# Designing a minibinder against a 2OG-Fe(II) oxygenase

Target, a 2OG-Fe(II) oxygenase: MKGEWCYFQGHFSPETCERILALAQRIPDQQAVMGKGGDNKDLSHRRSRVRFIQVNDPDFQFLFDEVWRLGLVANRDWFNFHITNLSYIQLAEYDASYEGKYDRHHDVFWMNGDPHYHRKLTVIVQLTDPAEYDGGDFELYDLGGAYPDKQAIRTQGTVFVFPSFVPHALRPVTRGRRHSLAVWFDGPKWR

Starting binder: QNFFFFFFFYDFDDEEEMIEFIEDLIYYYKNSDLSESSRRRLRELIEDYFELFLEIYGLDLDEFF

The two are predicted to dock like this:
Amino acid sequence: MKGEWCYFQGHFSPETCERILALAQRIPDQQAVMGKGGDNKDLSHRRSRVRFIQVNDPDFQFLFDEVWRLGLVANRDWFNFHITNLSYIQLAEYDASYEGKYDRHHDVFWMNGDPHYHRKLTVIVQLTDPAEYDGGDFELYDLGGAYPDKQAIRTQGTVFVFPSFVPHALRPVTRGRRHSLAVWFDGPKWR
Amino acid sequence: QNFFFFFFFYDFDDEEEMIEFIEDLIYYYKNSDLSESSRRRLRELIEDYFELFLEIYGLDLDEFF
Repeated sequence: MKGEWCYFQGHFSPETCERILALAQRIPDQQAVMGKGGDNKDLSHRRSRVRFIQVNDPDFQFLFDEVWRLGLVANRDWFNFHITNLSYIQLAEYDASYEGKYDRHHDVFWMNGDPHYHRKLTVIVQLTDPAEYDGGDFELYDLGGAYPDKQAIRTQGTVFVFPSFVPHALRPVTRGRRHSLAVWFDGPKWR
Repeated sequence: QNFFFFFFFYDFDDEEEMIEFIEDLIYYYKNSDLSESSRRRLRELIEDYFELFLEIYGLDLDEFF
């Protein structure tokens, strides 16, 4: 592993970011939960509305293809994990009206009911123009080296990649509304 | 302490599944070429999961030493 994060600054155009948001409007949102399979709505820790974009949705094939390609490039160049799948994309809303946030956590968990099949990479896509909201900084914690430039990863269309064991948070949104995509790349146990 | 709170709200289906998951993480910790910071972070997360496992299933740490 050559580093603890990387990003593709401004990879998606503003037009593409807006198109993703428009296409997703037909997908019902729901209160974000913590943990698999439960109705765990701890609002002291996570306040977000989410939409689940399914891998077989033809309107989003272009998005899955590009995110998969970028994740494989990042993995090849920086992380070298065994990655075999991407199942869905989570579109997250964080709004100042409910003080949208997600406190410090990591994303390590097993998937598909198989304890030997793990989340490996977390990918965040910044969809919202940063001028449209205040607060809402995305932060990584406990890095051994350099930290990412907050303004670079806040740039609309930026694709930000880090190992799922890296602790991270979204600071409270204090004005406006932030949308982002969260994507997890999975595979057999780390090696 | 946020990691313990976060883990407490995860829905674990099977004691055997959770121990197998923890064992896989321990294997990676011992055999990976991660940086010292990443290795330390992985160890802390493994310890958190192991403590959660013992708490959920009512096991005493002394049973493993």

All structures and binding effects described here come from computation, not from measurement.

## The binder's N-terminal loop and first helix

Q: How does the starting binder respond to F6Y, F9Y and D11M?

A: Predicted binding is essentially unchanged. The binder's Phe6 touches target Met34 and His105, and its Phe9 touches target Met34 and Asn40; neither tyrosine keeps a steady contact. Met11 only grazes target Lys36, where Asp11 rested. These loop contacts appear dispensable, and the starting design remains the running best.

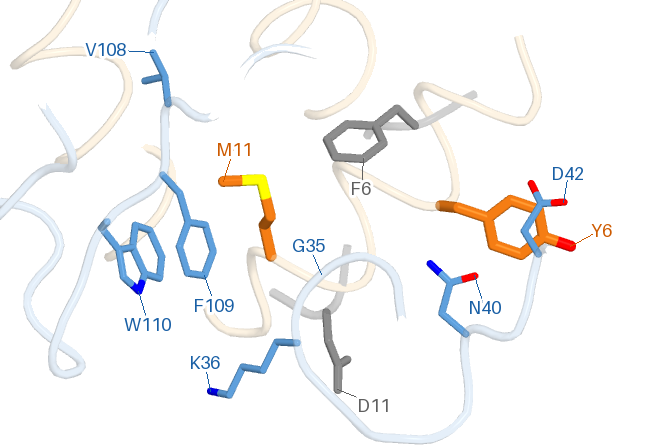
F6Y and D11M near target Gly35, Lys36 and Phe109, with the old binder laid onto the new pose; old side chains are gray, new ones orange and target residues blue. Dashes in these pictures mark polar contacts in a single prediction; the text goes by what most predictions agree on, which may be fewer bonds.

Q: What does D24S do in the first helix?

A: It is expected to reduce affinity and is dropped. The binder's Asp24 hydrogen-bonds to target His116 and lies against target His118 and Lys189. With serine, the complex cannot be modelled reliably. A shorter, neutral side chain probably cannot replace a carboxylate among these histidine and lysine neighbours.

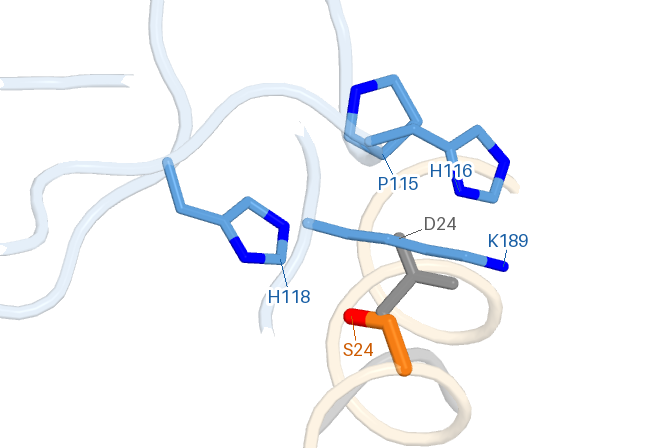
D24S beside target His116, His118 and Lys189.

## The two helices and their linker

Q: What follows from R41L in the second helix?

A: The candidate is predicted to bind far more tightly and becomes the running best. The binder's Arg41 forms a salt bridge with target Glu4 and a hydrogen bond to the backbone of target Asp142. Leucine gives up both and nestles against target Phe165, Val166 and Pro167. The binder shifts, and its Arg40 takes over the backbone bond. This nonpolar patch likely suits leucine better than a charge that is costly to bury.

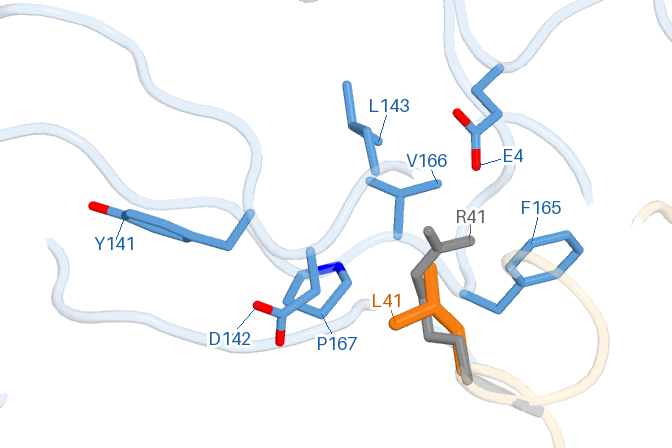
R41L with target Glu4, Asp142, Phe165, Val166 and Pro167.

Q: How do E20I, S38G and R40L fare together?

A: Predicted binding is reduced, so Leu41 remains the only accepted change. Like Glu20, the binder's Ile20 lies against target Pro115 and His116. Gly38 barely reaches target Phe165, which Ser38 contacted, and Leu40 loses the bond to target Asp142. Glycine can also destabilize a helix, but no single change can be blamed.

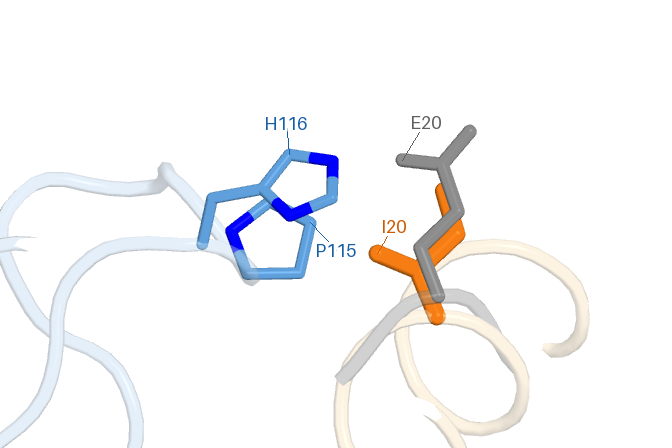
E20I next to target Pro115 and His116.

Q: What is the effect of F4M, Y28P and S35I?

A: The combination is predicted to be very harmful and is discarded. No trustworthy pose emerges. Beforehand, the binder's Phe4 has no steady contact, Ser35 brushes target Glu4, and Tyr28 rests on target Trp190. Proline is a plausible cause, since it interrupts a helix's backbone hydrogen bonds, but it is not tested alone.

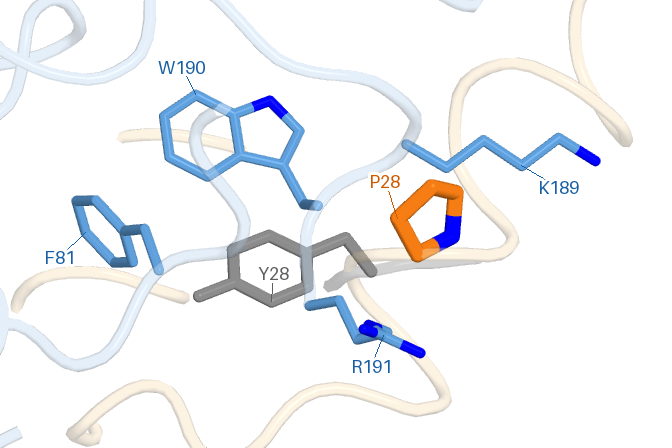
Y28P near target Phe81, Lys189, Trp190 and Arg191.

Q: What happens with F7Y, M18F and L45V?

A: Together they are expected to enhance affinity, and all three enter the running best. The binder's Tyr7 reaches target Gly35, whereas Phe7 had no steady partner. Phe18 replaces methionine against target Trp110, and Val45 keeps leucine's contacts with target His106, Val108 and Phe165. The binder's Glu20 also gains a hydrogen bond to target His116. Aromatic packing or a better fit of the smaller valine could contribute, though the credit cannot be divided.

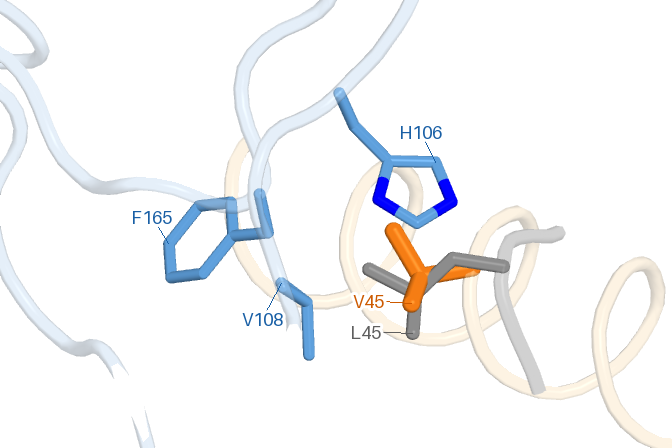
L45V against target His106, Val108 and Phe165.

Q: Does S35T, in the linker, alter predicted binding?

A: It is predicted to be harmless but no real help, so serine stays. The binder's Ser35 skims target Met1, and threonine skims target Met1 and Glu4. The pose moves and the binder's Ser38 gains a hydrogen bond to target Glu4, without evident benefit.

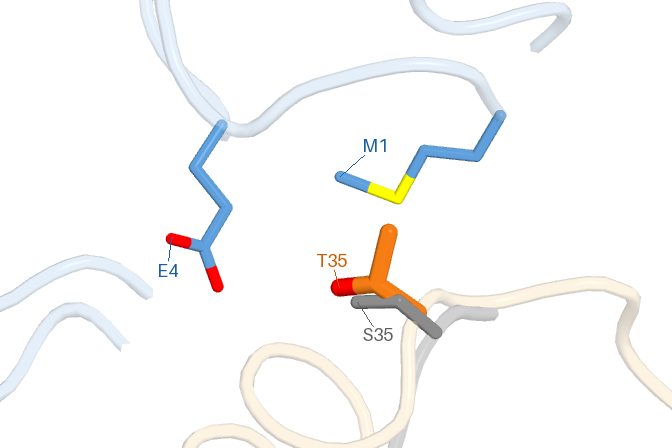
S35T near target Met1 and Glu4.

Q: What does L41R do in this background?

A: Predicted binding is sharply reduced, and leucine is retained. The binder's Arg41 bonds to the backbone of target Asp142, but in the shifted pose its Arg40 loses that bond, and position 41 loses contact with target Val166. The earlier salt bridge does not return. Both directions of this swap suggest that the patch prefers a nonpolar occupant.

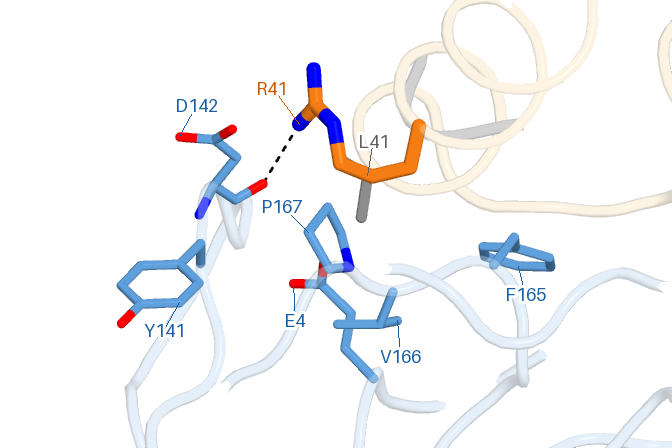
L41R among target Asp142, Phe165, Val166 and Pro167.

## The loop and the helix ends

Q: What comes of F12E?

A: Predicted binding is about the same, and the change is not kept. The binder's Phe12 leans on target Trp110, while glutamate finds no lasting partner and the pose shifts. This aromatic contact apparently contributes little.

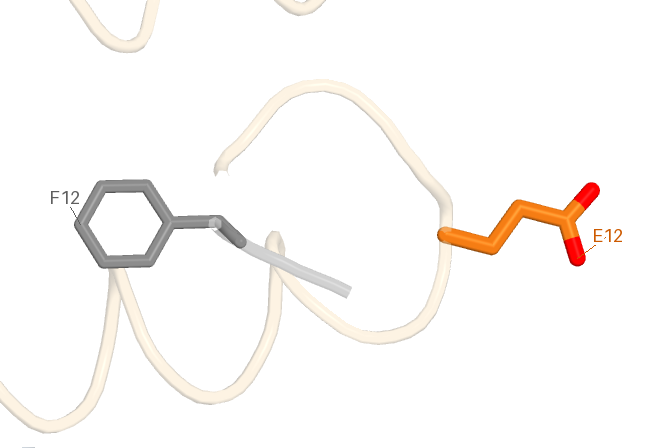
F12E, with the old binder laid onto the new pose and no target residue close enough to draw.

Q: How does a candidate with F12I, Y28A and S37I compare?

A: Predicted binding is improved, making this the running best. The binder's Ile12 leaves target Trp110, and Ala28 keeps tyrosine's contact with target Trp190 but not with Phe81. Ile37 trades serine's hydrogen bond to target Glu4 for packing against target Glu4 and Leu143. As the binder resettles, its Ser35 and Ser38 bond to target Glu4, and its Tyr27 meets target Lys189. Added nonpolar contact with the glutamate still satisfied may explain the gain, but none of the changes is isolated.

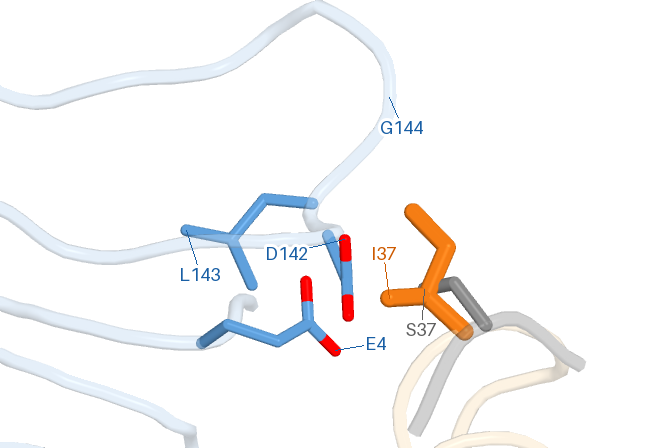
S37I beside target Glu4, Asp142 and Leu143.

## The loop's aromatic residues and the second helix

Q: What is the result of F5Y, F6Y and F9Y?

A: They are predicted to be neutral and are left out. The binder's Phe5 grazes the target and its Phe6 touches target His105; as tyrosines, neither holds a contact. Tyr9 moves from phenylalanine's faint contact with target Lys36 onto target Val33 and Gly38. The loop seems to change partners at little cost.

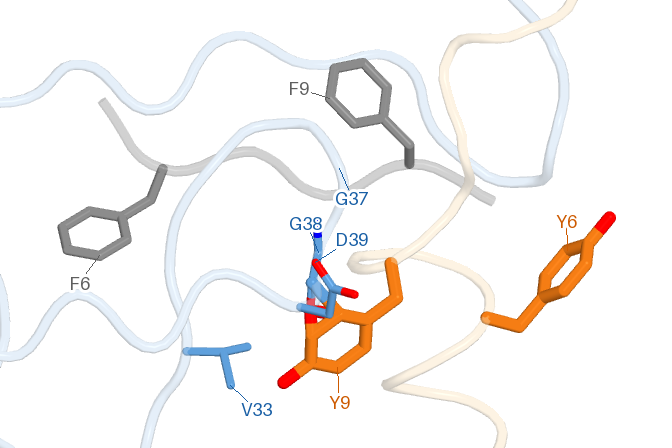
F9Y and F6Y with target Val33, Gly37, Gly38 and Asp39, the old binder laid onto the new pose.

Q: How does R40Q fare alone?

A: It is predicted to be harmless, though it does not displace the running best. The binder's Gln40 lacks arginine's hydrogen bond to the backbone of target Asp142, while its Leu34 gains contact with target Phe165. That bond therefore looks optional in this design.

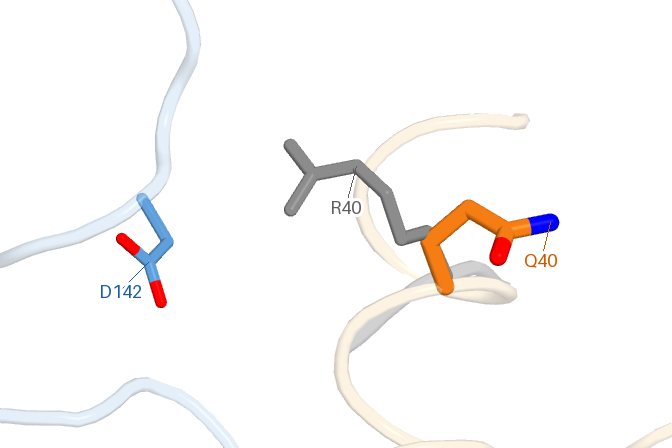
R40Q next to target Asp142.

Q: And when R40Q is combined with F6L and Y49V?

A: Again predicted binding is unchanged, and nothing is carried forward. The binder's Gln40 has no steady contact, and position 6 moves from target His105 to His106. Val49 loses tyrosine's packing on target His106 and Val108 and its hydrogen bond to the Val108 backbone. The contacts do not explain why so much can be lost so cheaply.

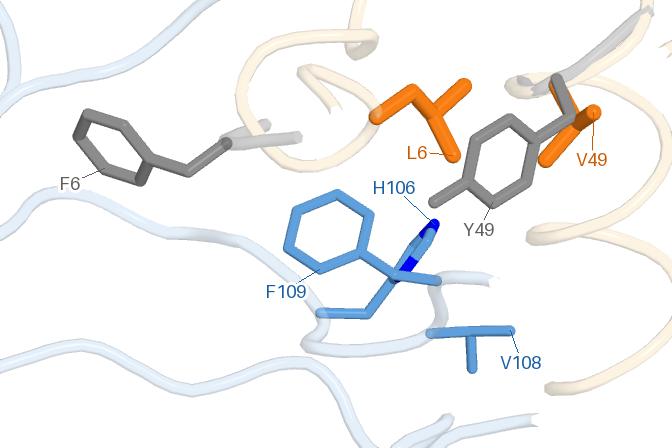
F6L and Y49V near target His106, Val108 and Phe109, the old binder laid onto the new pose.

Q: What do F4Y, F6Y and F9Y do?

A: Expected affinity stays level, so the running best stands. The binder's position 4 lacks a steady partner either way, Tyr6 leaves target His105, and Tyr9 loses a marginal contact with target Lys36. The pose shifts, but the added hydroxyls find no lasting partners on the target.

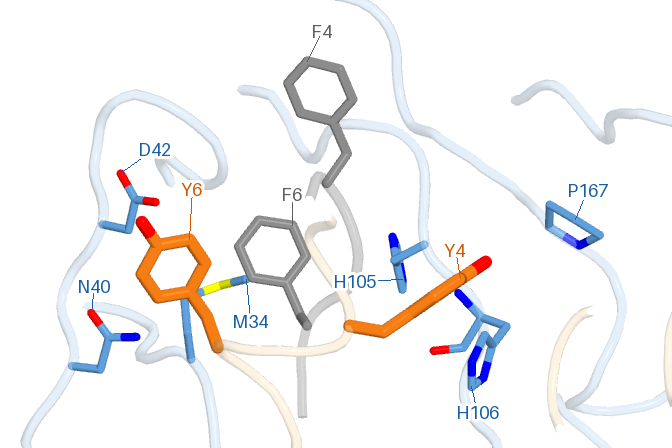
F4Y and F6Y near target Met34, His105 and His106, the old binder laid onto the new pose.

Q: What if F6Y and F9Y come with Y49F?

A: This candidate is predicted to bind about as tightly and is not adopted. Both loop tyrosines again lack steady contacts. The binder's Phe49 still lies on target His106 and Val108 but has no hydroxyl to bond to the Val108 backbone, which suggests that bond is expendable.

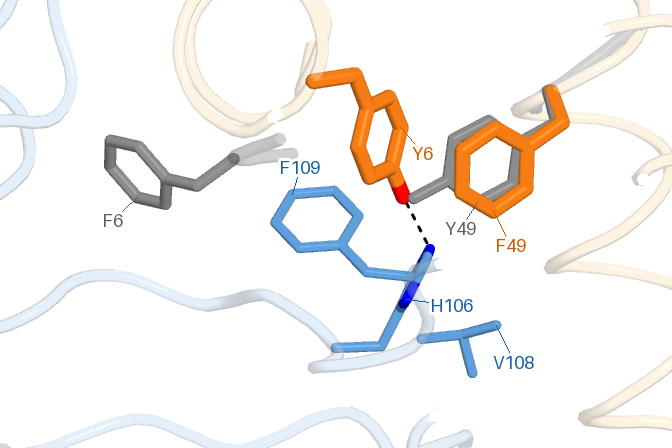
F6Y and Y49F near target His106, Val108 and Phe109, the old binder laid onto the new pose.

## The first helix and the loop before it

Q: What is the outcome of E17Q, D24F and L25F?

A: The candidate is predicted to bind much more weakly and is rejected. In the running best, the binder's Glu17 touches target Pro115, Asp24 bonds to target His116, and Leu25 sits against target Val108 and Trp190. With the changes, no dependable pose is found. Losing the aspartate is a likely factor, given D24S, though the bulky rings may also crowd the interface.

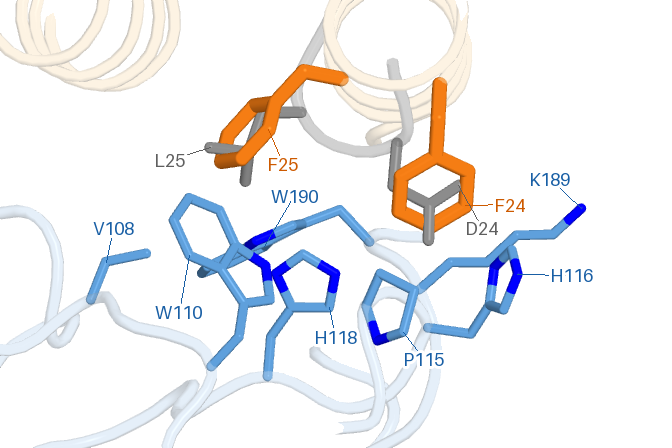
D24F and L25F with target Val108, His116, His118, Lys189 and Trp190.

Q: What does F6L do by itself?

A: It leaves predicted binding much as it was, and phenylalanine stays. The binder's Leu6 gives up the contact with target His105, while its Phe5 picks up target Phe109, again suggesting an adaptable loop.

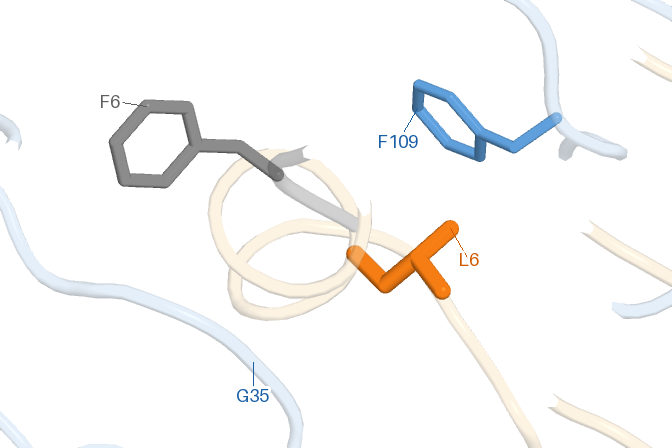
F6L near target Gly35 and Phe109, the old binder laid onto the new pose.

## What this target wants from a binder

The best design carries F7Y, F12I, M18F, Y28A, S37I, R41L and L45V. It is predicted to bind far more tightly than the start, with a confidently modelled interface.

Final binder: QNFFFFYFFYDIDDEEEFIEFIEDLIYAYKNSDLSEISRRLLREVIEDYFELFLEIYGLDLDEFF

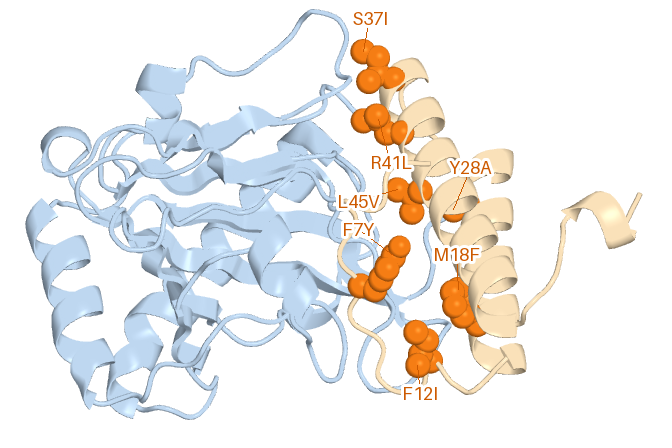
The final complex, with the target pale blue, the binder pale orange and side chains that differ from the start as orange spheres.

The predictions most clearly favor two binder residues: nonpolar Leu41 against target Phe165, Val166 and Pro167, and acidic Asp24 beside target His116, His118 and Lys189.

Around them, the favored design places aromatic Phe18 and Phe21 on target Trp110, aliphatic Leu25 and Val45 on target Val108, and Ile37 on target Leu143. Its Ser35 and Ser38 offer hydroxyls to target Glu4, and Glu20 bonds to target His116. Support for these is weaker, because their contributions are not isolated. The binder's N-terminal loop and positions 40 and 49 appear more forgiving, and swapping loop phenylalanines for tyrosines brings no predicted gain.

The predictions argue against arginine at binder position 41 and serine at 24. Less directly, they discourage phenylalanines at 24 and 25, proline at 28 and glycine at 38, each seen only alongside other changes.